# Designing a nanobody against a MaoC-like domain-containing protein

The target is a MaoC-like domain-containing protein from the Terrabacteria group.

Target sequence: MANKKKLDDIESGETIVGRSITLGEWHVMTFAGLTGDFYPLHTDAEFAAGSPFGGRIAHGLLTFVVGAGFLANELADYDVVAALGFGATRFTAPVKFGDTITPNGTVTEITPKDSRGVVAFDIDITNQRGETVVTSSMQVMIRA

Starting nanobody, numbered sequentially along its chain: EVQLVESGGGLVQAGGSLRLSCVASGIFARLLYMAWYRQPPGNERDWVATIVRDRTNYADSVKGRFTVSRDNAKNTLYLQMNSLEPEDTATYYCWDVIKKIWGQGTLVTVSS

Co-folded model of the target and the binder:
């Protein structure tokens, strides 16, 4: 039975790395169906071929929520009370069909509050070449 | 701070092999998410290989010839380069993807 990390076990600069996944047509069309976002840059190959990207790209939000989900799995090792939210999120480069993404988080700030505290992570999602495609941040409440 | 130092470069004949090393030092030097890049003379850096957790990815030009690996006990990243071609001539760099830190590079020259 594994002990979960508590607030005092966490240091600024500490990192987590989630699993990788290759995004393709299934992911994009499923996300479009789920969210209603059928903008043709993501869903219409003929339209996207004429774009600056030369083909369809994944929704920025799809990339973000998939990456955040894989990072949430890494938080299973932490004594989490609640996820508090995400900060500014930027889609910094396109994710093409066939690209593999990997999320990572780095602890930037720890704010103690009696029996718990708020831990801030910077989030970086990168492609198979290690190039950033999404930046964000998250705050998580962790027991002391 | 994390520092990365590459070694193992040199002159080798086409068809030969080299193993490059990248030794990491400093607090939180875990090598969990690393990449190799190379810069041919007069050109920009090109991606070669990535290792993250237990997964590896390779550029098409090196698949089957190059293997990236990691020894966490020694904080060392390796690039095994087999069947070297003159087109593999470059300065090779390791890169910590999380910390955004490059090593200093090691020169590989492949002669005909």
């Amino acid at each position: 039975m594994a002990n979960k990390k508590k607030l005092d076990d966490i240091e600024s600069g500490e990192t987590i790395v989630g699993r990788s996944i290759t995004l393709g047509e299934w992911h994009v069309m499923t996300f479009a169906g789920l969210t209603g976002d059928f903008y043709p840059l993501h869903t219409d190959a003929e339209f996207a071929a004429g774009s600056p990207f030369g083909g369809r790209i994944a929704h920025g939000l799809l990339t973000f929520v998939v990456g955040a989900g894989f990072l949430a799995n890494e938080l299973a090792d932490y004594d989490v009370v609640a996820a508090l939210g995400f900060g500014a999120t930027r889609f910094t480069a396109p994710v093409k069909f066939g690209d593999t993404i990997t999320p990572n988080g780095t602890v930037t700030e720890i704010t103690p509050k009696d029996s718990r505290g708020v831990v801030a992570f910077d989030i970086d999602i990168t492609n198979q070449r290690g190039e950033t495609v999404v930046t964000s941040s998250m705050q998580v409440m962790i027991r002391a | 701070e994390v520092q990365l130092v590459e070694s193992g470069g040199g002159l080798v004949q086409a068809g030969g092999s080299l193993r490059l090393s990248c030794v990491a030092s400093g607090i939180f030097a875990r090598l969990l998410y690393m990449a190799w890049y190379r810069q041919p003379p007069g050109n920009e850096r090109d991606w070669v290989a990535t290792i993250v957790r237990d997964r590896t990815n390779y550029a098409d030009s090196v698949k089957g010839r190059f293997t990236v690996s990691r020894d966490n006990a020694k904080n060392t990243l390796y690039l095994q380069m087999n069947s070297l071609e003159p087109e593999d001539t470059a300065t090779y760099y390791c890169w910590d993807v999380i910390k955004k830190i490059w090593g200093q590079g090691t020169l590989v020259t492949v002669s005909s």

All structures and outcomes here are computed predictions, and none has been tested by experiment.

## Round 1

What happens when the binder takes Phe28 to Asn and Tyr33 to Asn in CDR1, with Ile98 to Ala in CDR3?

Prediction: The variant greatly underperforms its parent, the starting design, in silico and is dropped. Tyr33 rests against target Thr102 and Thr126, hydrogen bonding to Thr126 and the Asn127 backbone; the shorter Asn33 reaches target Val17 and Asn104 instead. Asn28 loses target Glu11 and Gly13, and Ala98 loses target Thr15. The smaller side chains probably cover this surface too thinly.

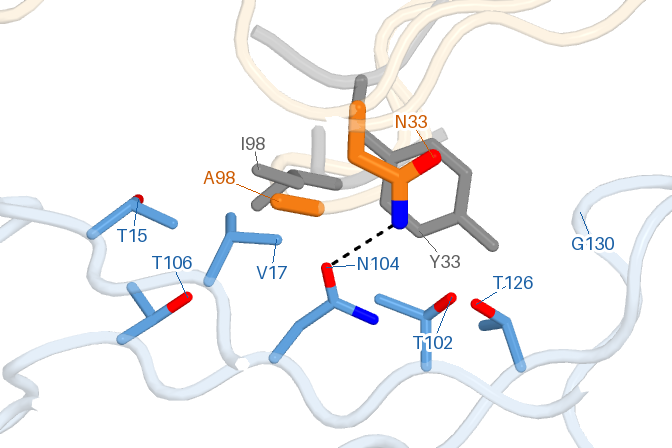
Tyr33 to Asn and Ile98 to Ala near target Thr15, Asn104 and Thr126, with old side chains gray, new ones orange and target residues blue. Here and below, any dashes link polar atoms that lie close in one sampled model; the text follows the consensus of the predictions, so the two can differ.

## Round 2

How does the binder fare with Phe28 to Tyr in CDR1, plus Trp95 to Tyr and Lys100 to Arg in CDR3?

Prediction: It underperforms by a wide margin, so the parent stays. Arg100 preserves the salt bridge to target Asp124 and the hydrogen bond to target Thr132. The aromatic replacements look more costly: Tyr28 gives up target Gly13 and Glu14, and Tyr95 lacks the larger tryptophan ring's contact with target Gly130.

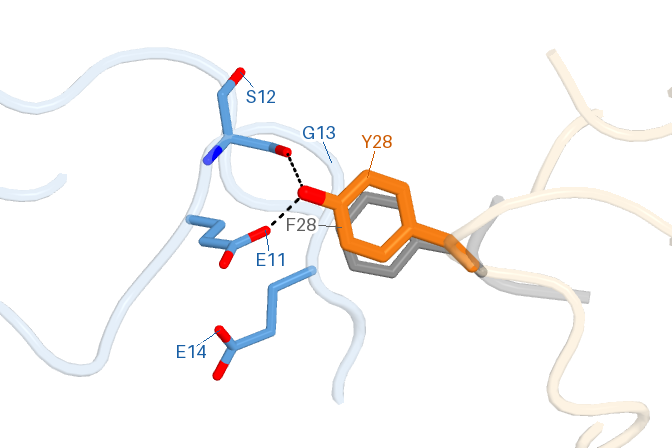
Phe28 to Tyr beside target Glu11, Ser12, Gly13 and Glu14.

## Round 3

What comes of Val97 to Thr and Lys99 to Leu, both in the binder's CDR3?

Prediction: The pair heavily underperforms in silico and is discarded. In the parent, Val97 lies against target Thr126 and Gly130, and Lys99 donates a hydrogen bond to the target's Gly13 backbone. Threonine adds polarity to a packing position and leucine has no side-chain donor, but the variant cannot be placed reliably, so these explanations are tentative.

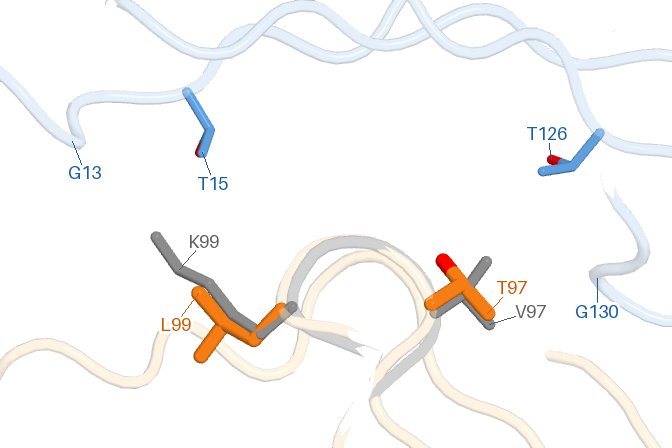
Val97 to Thr and Lys99 to Leu, overlaid on the parent's pose, near target Gly13, Thr126 and Gly130.

## Round 4

What if the binder combines Phe28 to Leu and Tyr33 to Phe with Arg53 to Thr in CDR2?

Prediction: This set strongly underperforms the parent, which is retained. The parent's Arg53 lies along target Val17 and Arg19, bonds to the Val17 backbone and forms a salt bridge with target Glu74. Threonine lacks that reach and charge, while Phe33 lacks tyrosine's hydroxyl. Either loss could matter, though the variant's position on the target is uncertain.

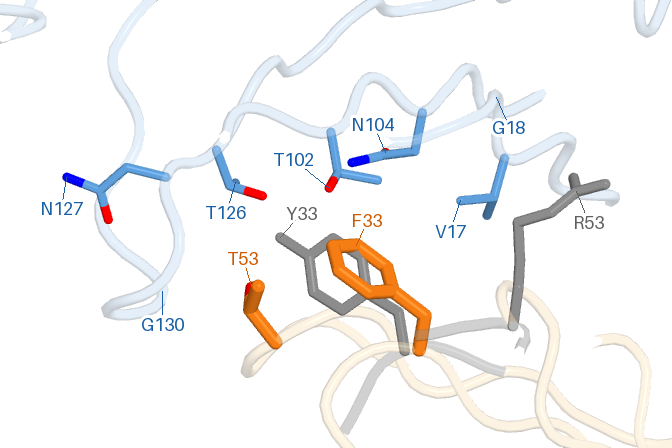
Tyr33 to Phe and Arg53 to Thr with target Val17, Thr102, Thr126 and Asn127.

## Round 5

How do Phe28 to Ser and Tyr33 to Val in CDR1 affect the binder?

Prediction: The design underperforms in silico and is set aside. Ser28 finds no lasting contact, and Val33 meets target Val17 in place of tyrosine's partners. Elsewhere, binder Leu32 leaves target Val17, binder Arg53 loses its salt bridge, and binder Arg55 leaves target Ser20. The rings may therefore help seat neighbouring residues.

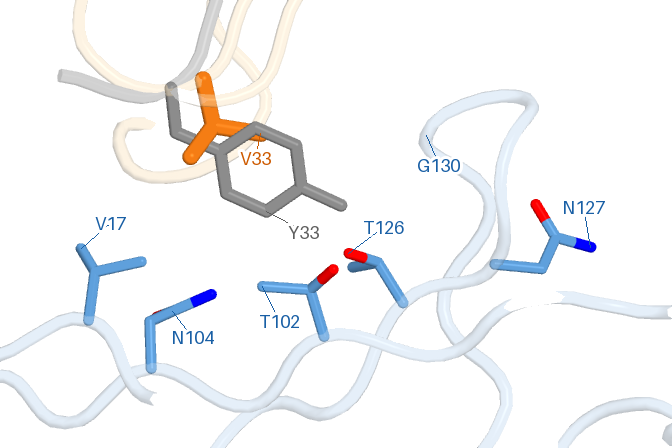
Tyr33 to Val among target Val17, Thr102 and Thr126.

## Round 6

What follows from Arg55 to Tyr and Asn57 to Val in the binder's CDR2, with Lys99 to Arg in CDR3?

Prediction: The variant outperforms the parent in silico and takes its place. Tyr55 stays against target Thr100 but loses arginine's hydrogen bond there and its contact with target Ser20. Val57, like asparagine, only grazes target Gln128. Arg99 trades a backbone hydrogen bond for faint contact with target Gly13 and Thr15. These contacts do not explain the gain.

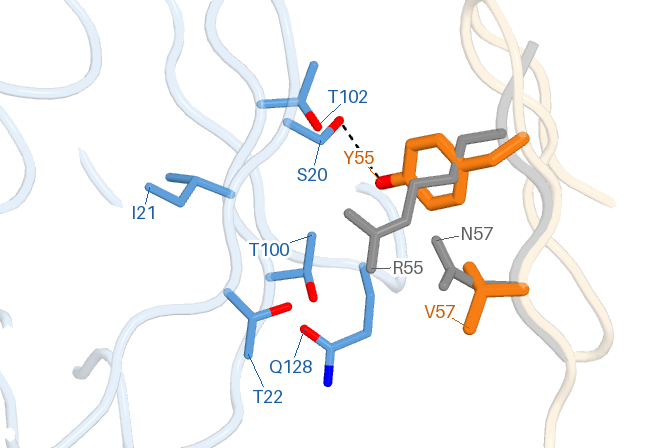
Arg55 to Tyr and Asn57 to Val near target Ser20, Thr100 and Gln128.

## Round 7

Where do Tyr33 to Phe and Arg99 to Asn leave the binder?

Prediction: It underperforms sharply, and neither replacement is kept. Phe33 still sits against target Thr102 and Thr126 but cannot hydrogen bond to Thr126 or the Asn127 backbone. Asn99 loses an already faint contact, and binder Phe28 slips off target Glu11. The missing hydroxyl is a plausible cause, although it is not tested alone.

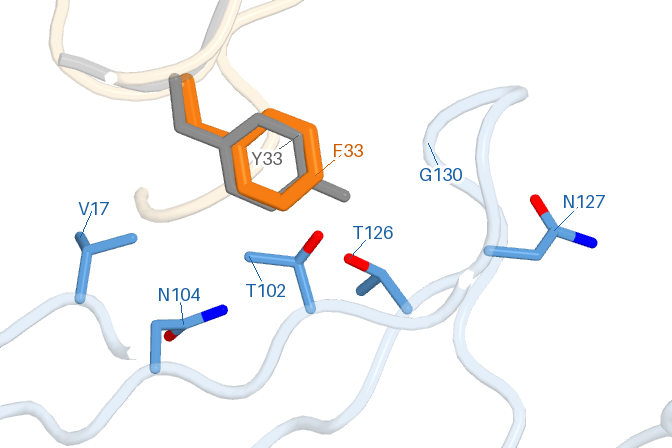
Tyr33 to Phe facing target Thr102, Thr126 and Asn127.

## Round 8

What is the effect of Phe28 to Gly, Arg53 to Gln and Ile98 to Met, one in each binder CDR?

Prediction: In silico, the trio underperforms by a large margin, leaving the parent in place. No dependable binding arrangement emerges. Glycine removes the ring that covers target Glu11 and Gly13, glutamine removes the charge paired with target Glu74, and flexible methionine may fit target Thr15 and Asn104 less well than branched isoleucine.

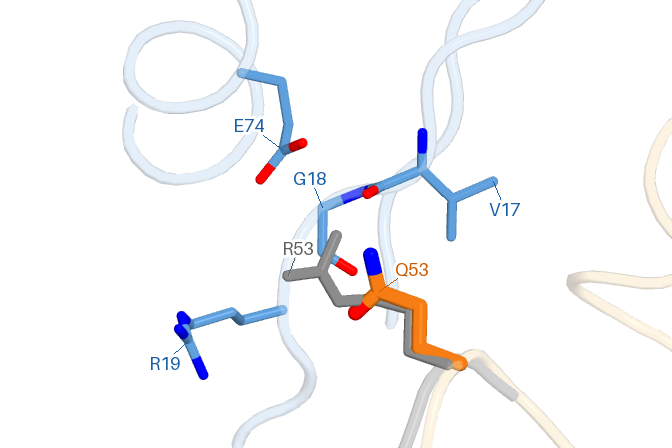
Arg53 to Gln, superimposed on the parent's pose, with target Val17, Arg19 and Glu74.

## Round 9

How does the binder respond to Val52 to Ile in CDR2 and Arg99 to Met in CDR3?

Prediction: The result greatly underperforms, and the parent carries on. Val52 only skims target Val17, Ser20 and Thr102, and Arg99 is similarly peripheral, yet the variant has no reliable placement. Extra bulk at 52 or lost charge at 99 might be responsible; such light contacts leave the cause open.

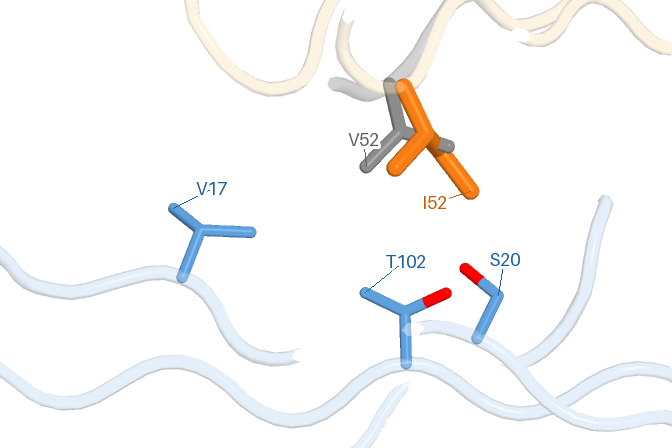
Val52 to Ile, laid over the parent's pose, beside target Val17, Ser20 and Thr102.

## Round 10

What about Val52 to Gln together with Val97 to Thr and Ile98 to Thr in the binder?

Prediction: This combination severely underperforms in silico and is dropped. Its contacts cannot be read with confidence. In the parent, Val97 and Ile98 lay nonpolar surface over target Thr126, Gly130, Thr15 and Asn104. Threonines keep the branching but add hydroxyls that may be costly to bury, and Gln52 adds length and polarity.

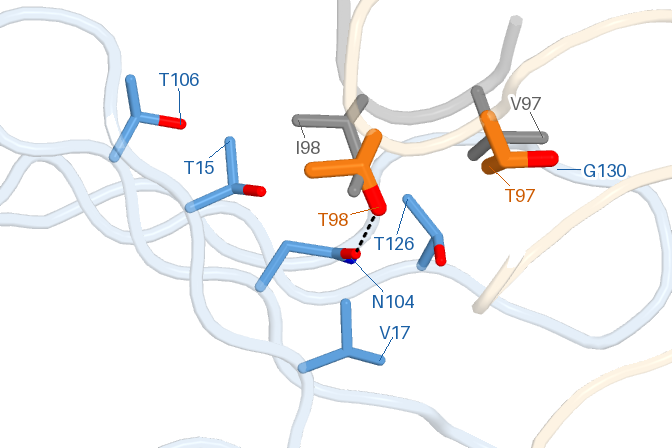
Ile98 to Thr and Val97 to Thr near target Thr15, Asn104, Thr126 and Gly130.

## Round 11

What do Tyr33 to Asn, Tyr55 to Arg and Ile98 to Val do to the binder?

Prediction: The variant underperforms, so the parent remains. Asn33 again exchanges tyrosine's partners for target Val17 and Asn104. Arg55 merely brushes target Thr100, where tyrosine packs, while Val98 keeps isoleucine's partners and binder Phe28 loses target Gly13. New contacts from binder Arg30 to the target's Thr15 backbone and from binder Val52 to target Thr102 apparently do not compensate.

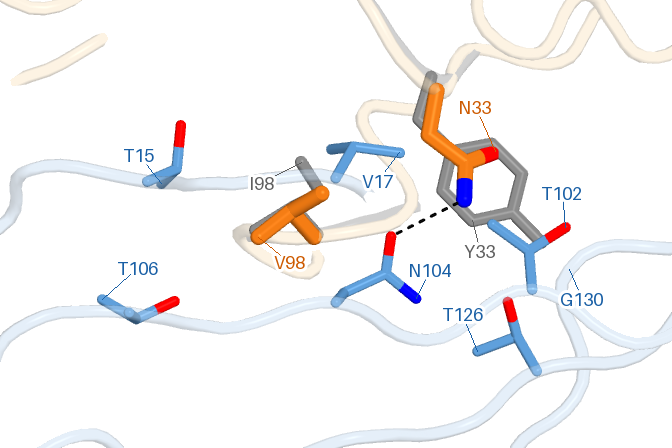
Tyr33 to Asn and Ile98 to Val with target Thr15, Val17, Asn104 and Thr126.

## Round 12

How do Leu32 to Lys in the binder's CDR1 and Val57 to Phe in its CDR2 turn out?

Prediction: Together they outperform the parent in silico, and both are carried forward. Lys32 retains leucine's contact with target Val17 and adds hydrogen bonds to the side chain and backbone of target Thr15. Phe57 lies against target Thr100 and Gln128, where valine hardly reaches Gln128. Binder Tyr55 also gains contact with target Arg19, whose positive charge is no longer close to binder Arg53. Both longer side chains plausibly contribute.

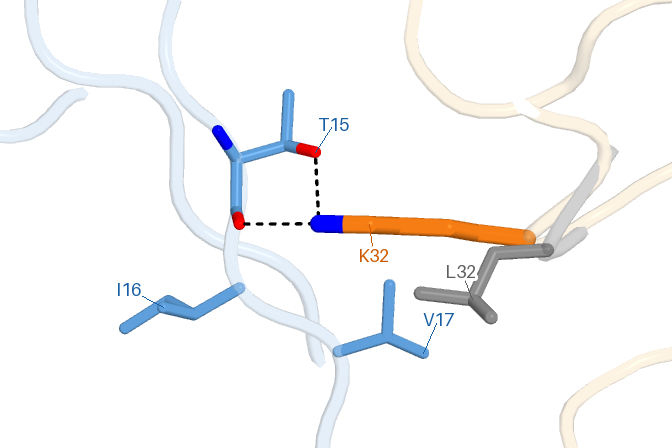
Leu32 to Lys alongside target Thr15, Ile16 and Val17.

## Round 13

What results from Val52 to His and Phe57 to His in the binder's CDR2?

Prediction: The design underperforms by far and is not kept. His52 settles against target Val17 and Thr102, but neighbouring binder Arg53 loses its packing with target Val17 and Gly18, which suggests crowding. His57, smaller and more polar than phenylalanine, loses target Gln128 and only skims target Thr100.

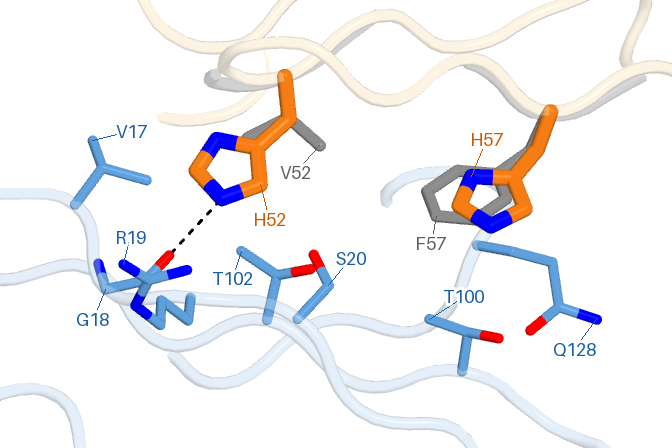
Val52 to His and Phe57 to His near target Val17, Thr100, Thr102 and Gln128.

## Round 14

How does a binder with Lys32 to Arg and Ile98 to Val compare?

Prediction: It underperforms in silico, and the parent stands. Arg32 stays against target Val17 but bonds to that residue's backbone instead of to target Thr15. Val98 meets target Thr15 and Asn104 with a smaller side chain, and binder Arg53 again approaches the like charge of target Arg19. Any of these shifts could contribute.

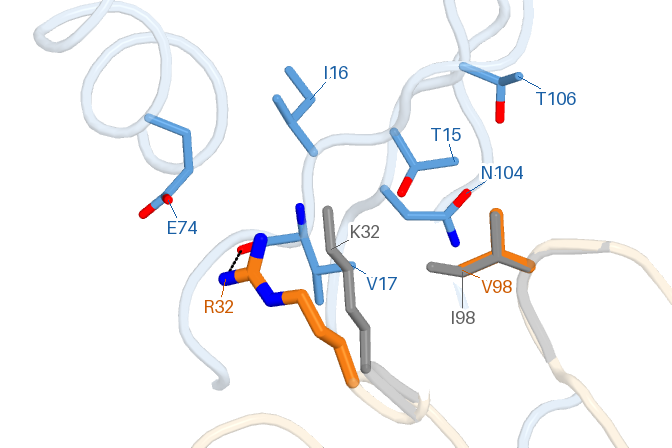
Ile98 to Val and Lys32 to Arg with target Thr15, Val17 and Asn104.

## Round 15

What happens with Lys32 to Gln in the binder's CDR1, plus Asp54 to Ser and Tyr55 to Arg in CDR2?

Prediction: This variant outperforms in silico and becomes the parent. Gln32 keeps the contact with target Val17 and a hydrogen bond to target Thr15, though not the backbone bond. Neither residue at 54 steadily touches the target, and Arg55 replaces tyrosine's packing against target Arg19 and Ser20 with a glancing touch on Ser20. The contacts offer no clear reason for the improvement.

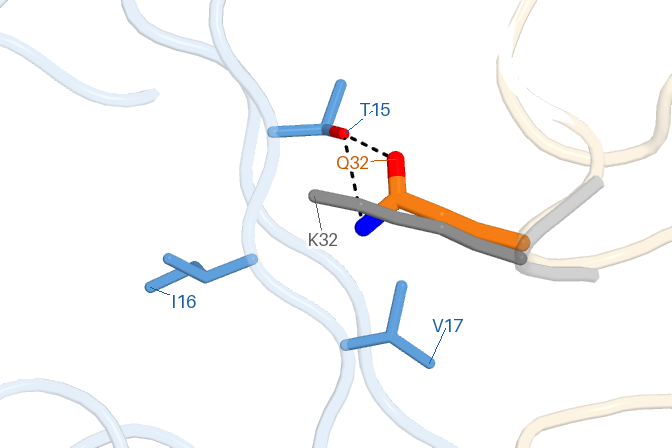
Lys32 to Gln next to target Thr15, Ile16 and Val17.

## Round 16

What if the binder takes Gln32 to Leu and Arg99 to Lys, restoring the starting residues there?

Prediction: The reversion underperforms the parent and is discarded. Leu32 still touches target Val17 but cannot hydrogen bond to target Thr15, while Lys99 regains its bond to the target's Gly13 backbone. This suggests that a polar tip at 32 is worth more than the bond from 99.

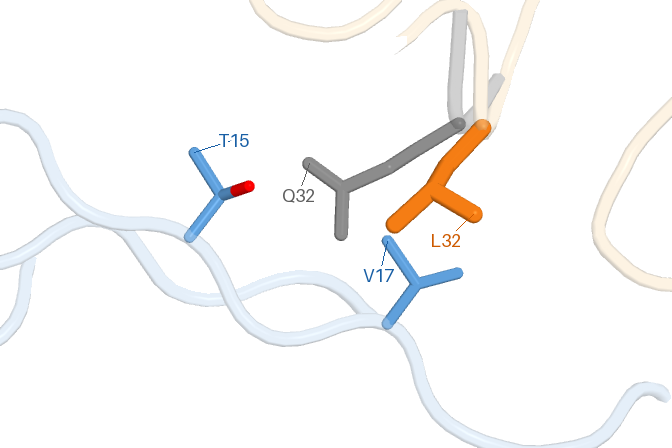
Gln32 to Leu beside target Thr15 and Val17.

## Round 17

How do Tyr33 to Ser, Arg53 to Gln and Trp95 to Gln play out in the binder?

Prediction: They greatly underperform in silico, so the parent is unchanged. Ser33 bonds to target Asn104 but loses all of tyrosine's contacts. Gln53 touches target Val17 without the backbone hydrogen bond or the salt bridge to target Glu74, and Gln95 loses a light contact with target Gly130. The losses at 33 and 53 seem the likeliest causes.

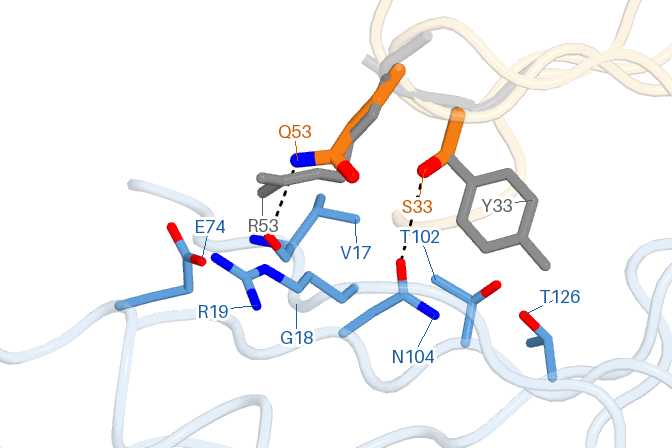
Arg53 to Gln and Tyr33 to Ser among target Val17, Glu74, Asn104 and Thr126.

## The final design

The best design comes from round 15 and far outperforms the start in silico. Its net replacements are Leu32 to Gln, Asp54 to Ser, Asn57 to Phe and Lys99 to Arg, with position 55 back at arginine.

Final sequence: EVQLVESGGGLVQAGGSLRLSCVASGIFARLQYMAWYRQPPGNERDWVATIVRSRTFYADSVKGRFTVSRDNAKNTLYLQMNSLEPEDTATYYCWDVIRKIWGQGTLVTVSS

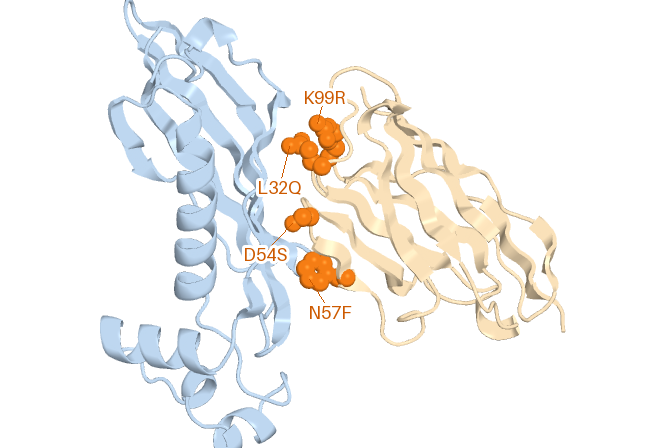
The whole final complex, with the target pale blue, the binder pale orange and side chains that differ from the start as orange spheres.

## What does this target want from a binder?

The predictions favor a binder that covers the target's threonine-rich strands and hydrogen bonds to exposed backbone. Every round combines replacements, so each preference is an inference.

Binder Tyr33 offers both a ring for target Thr102 and Thr126 and a hydroxyl for hydrogen bonding. Binder Arg53 has the length and charge to engage target Val17 and Glu74, despite nearby target Arg19. Nonpolar side chains are favored at binder Phe28, Val97 and Ile98, and a positive one at 100 pairs with target Asp124. Binder Tyr37, Trp47 and Thr50, never varied, hold the target loop at Gln128 and Arg129.

At binder position 32, the favored designs carry glutamine or lysine, which lie against target Val17 while bonding to target Thr15. At 57 they carry phenylalanine, spanning target Thr100 and Gln128. Position 55 accepts arginine or tyrosine, and the roles of Ser54 and Arg99 remain unexplained.

The predictions disfavor designs that replace Phe28 or Trp95, remove the ring or hydroxyl of Tyr33, neutralize Arg53, enlarge Val52, shrink Ile98, or make binder positions 97 and 98 polar.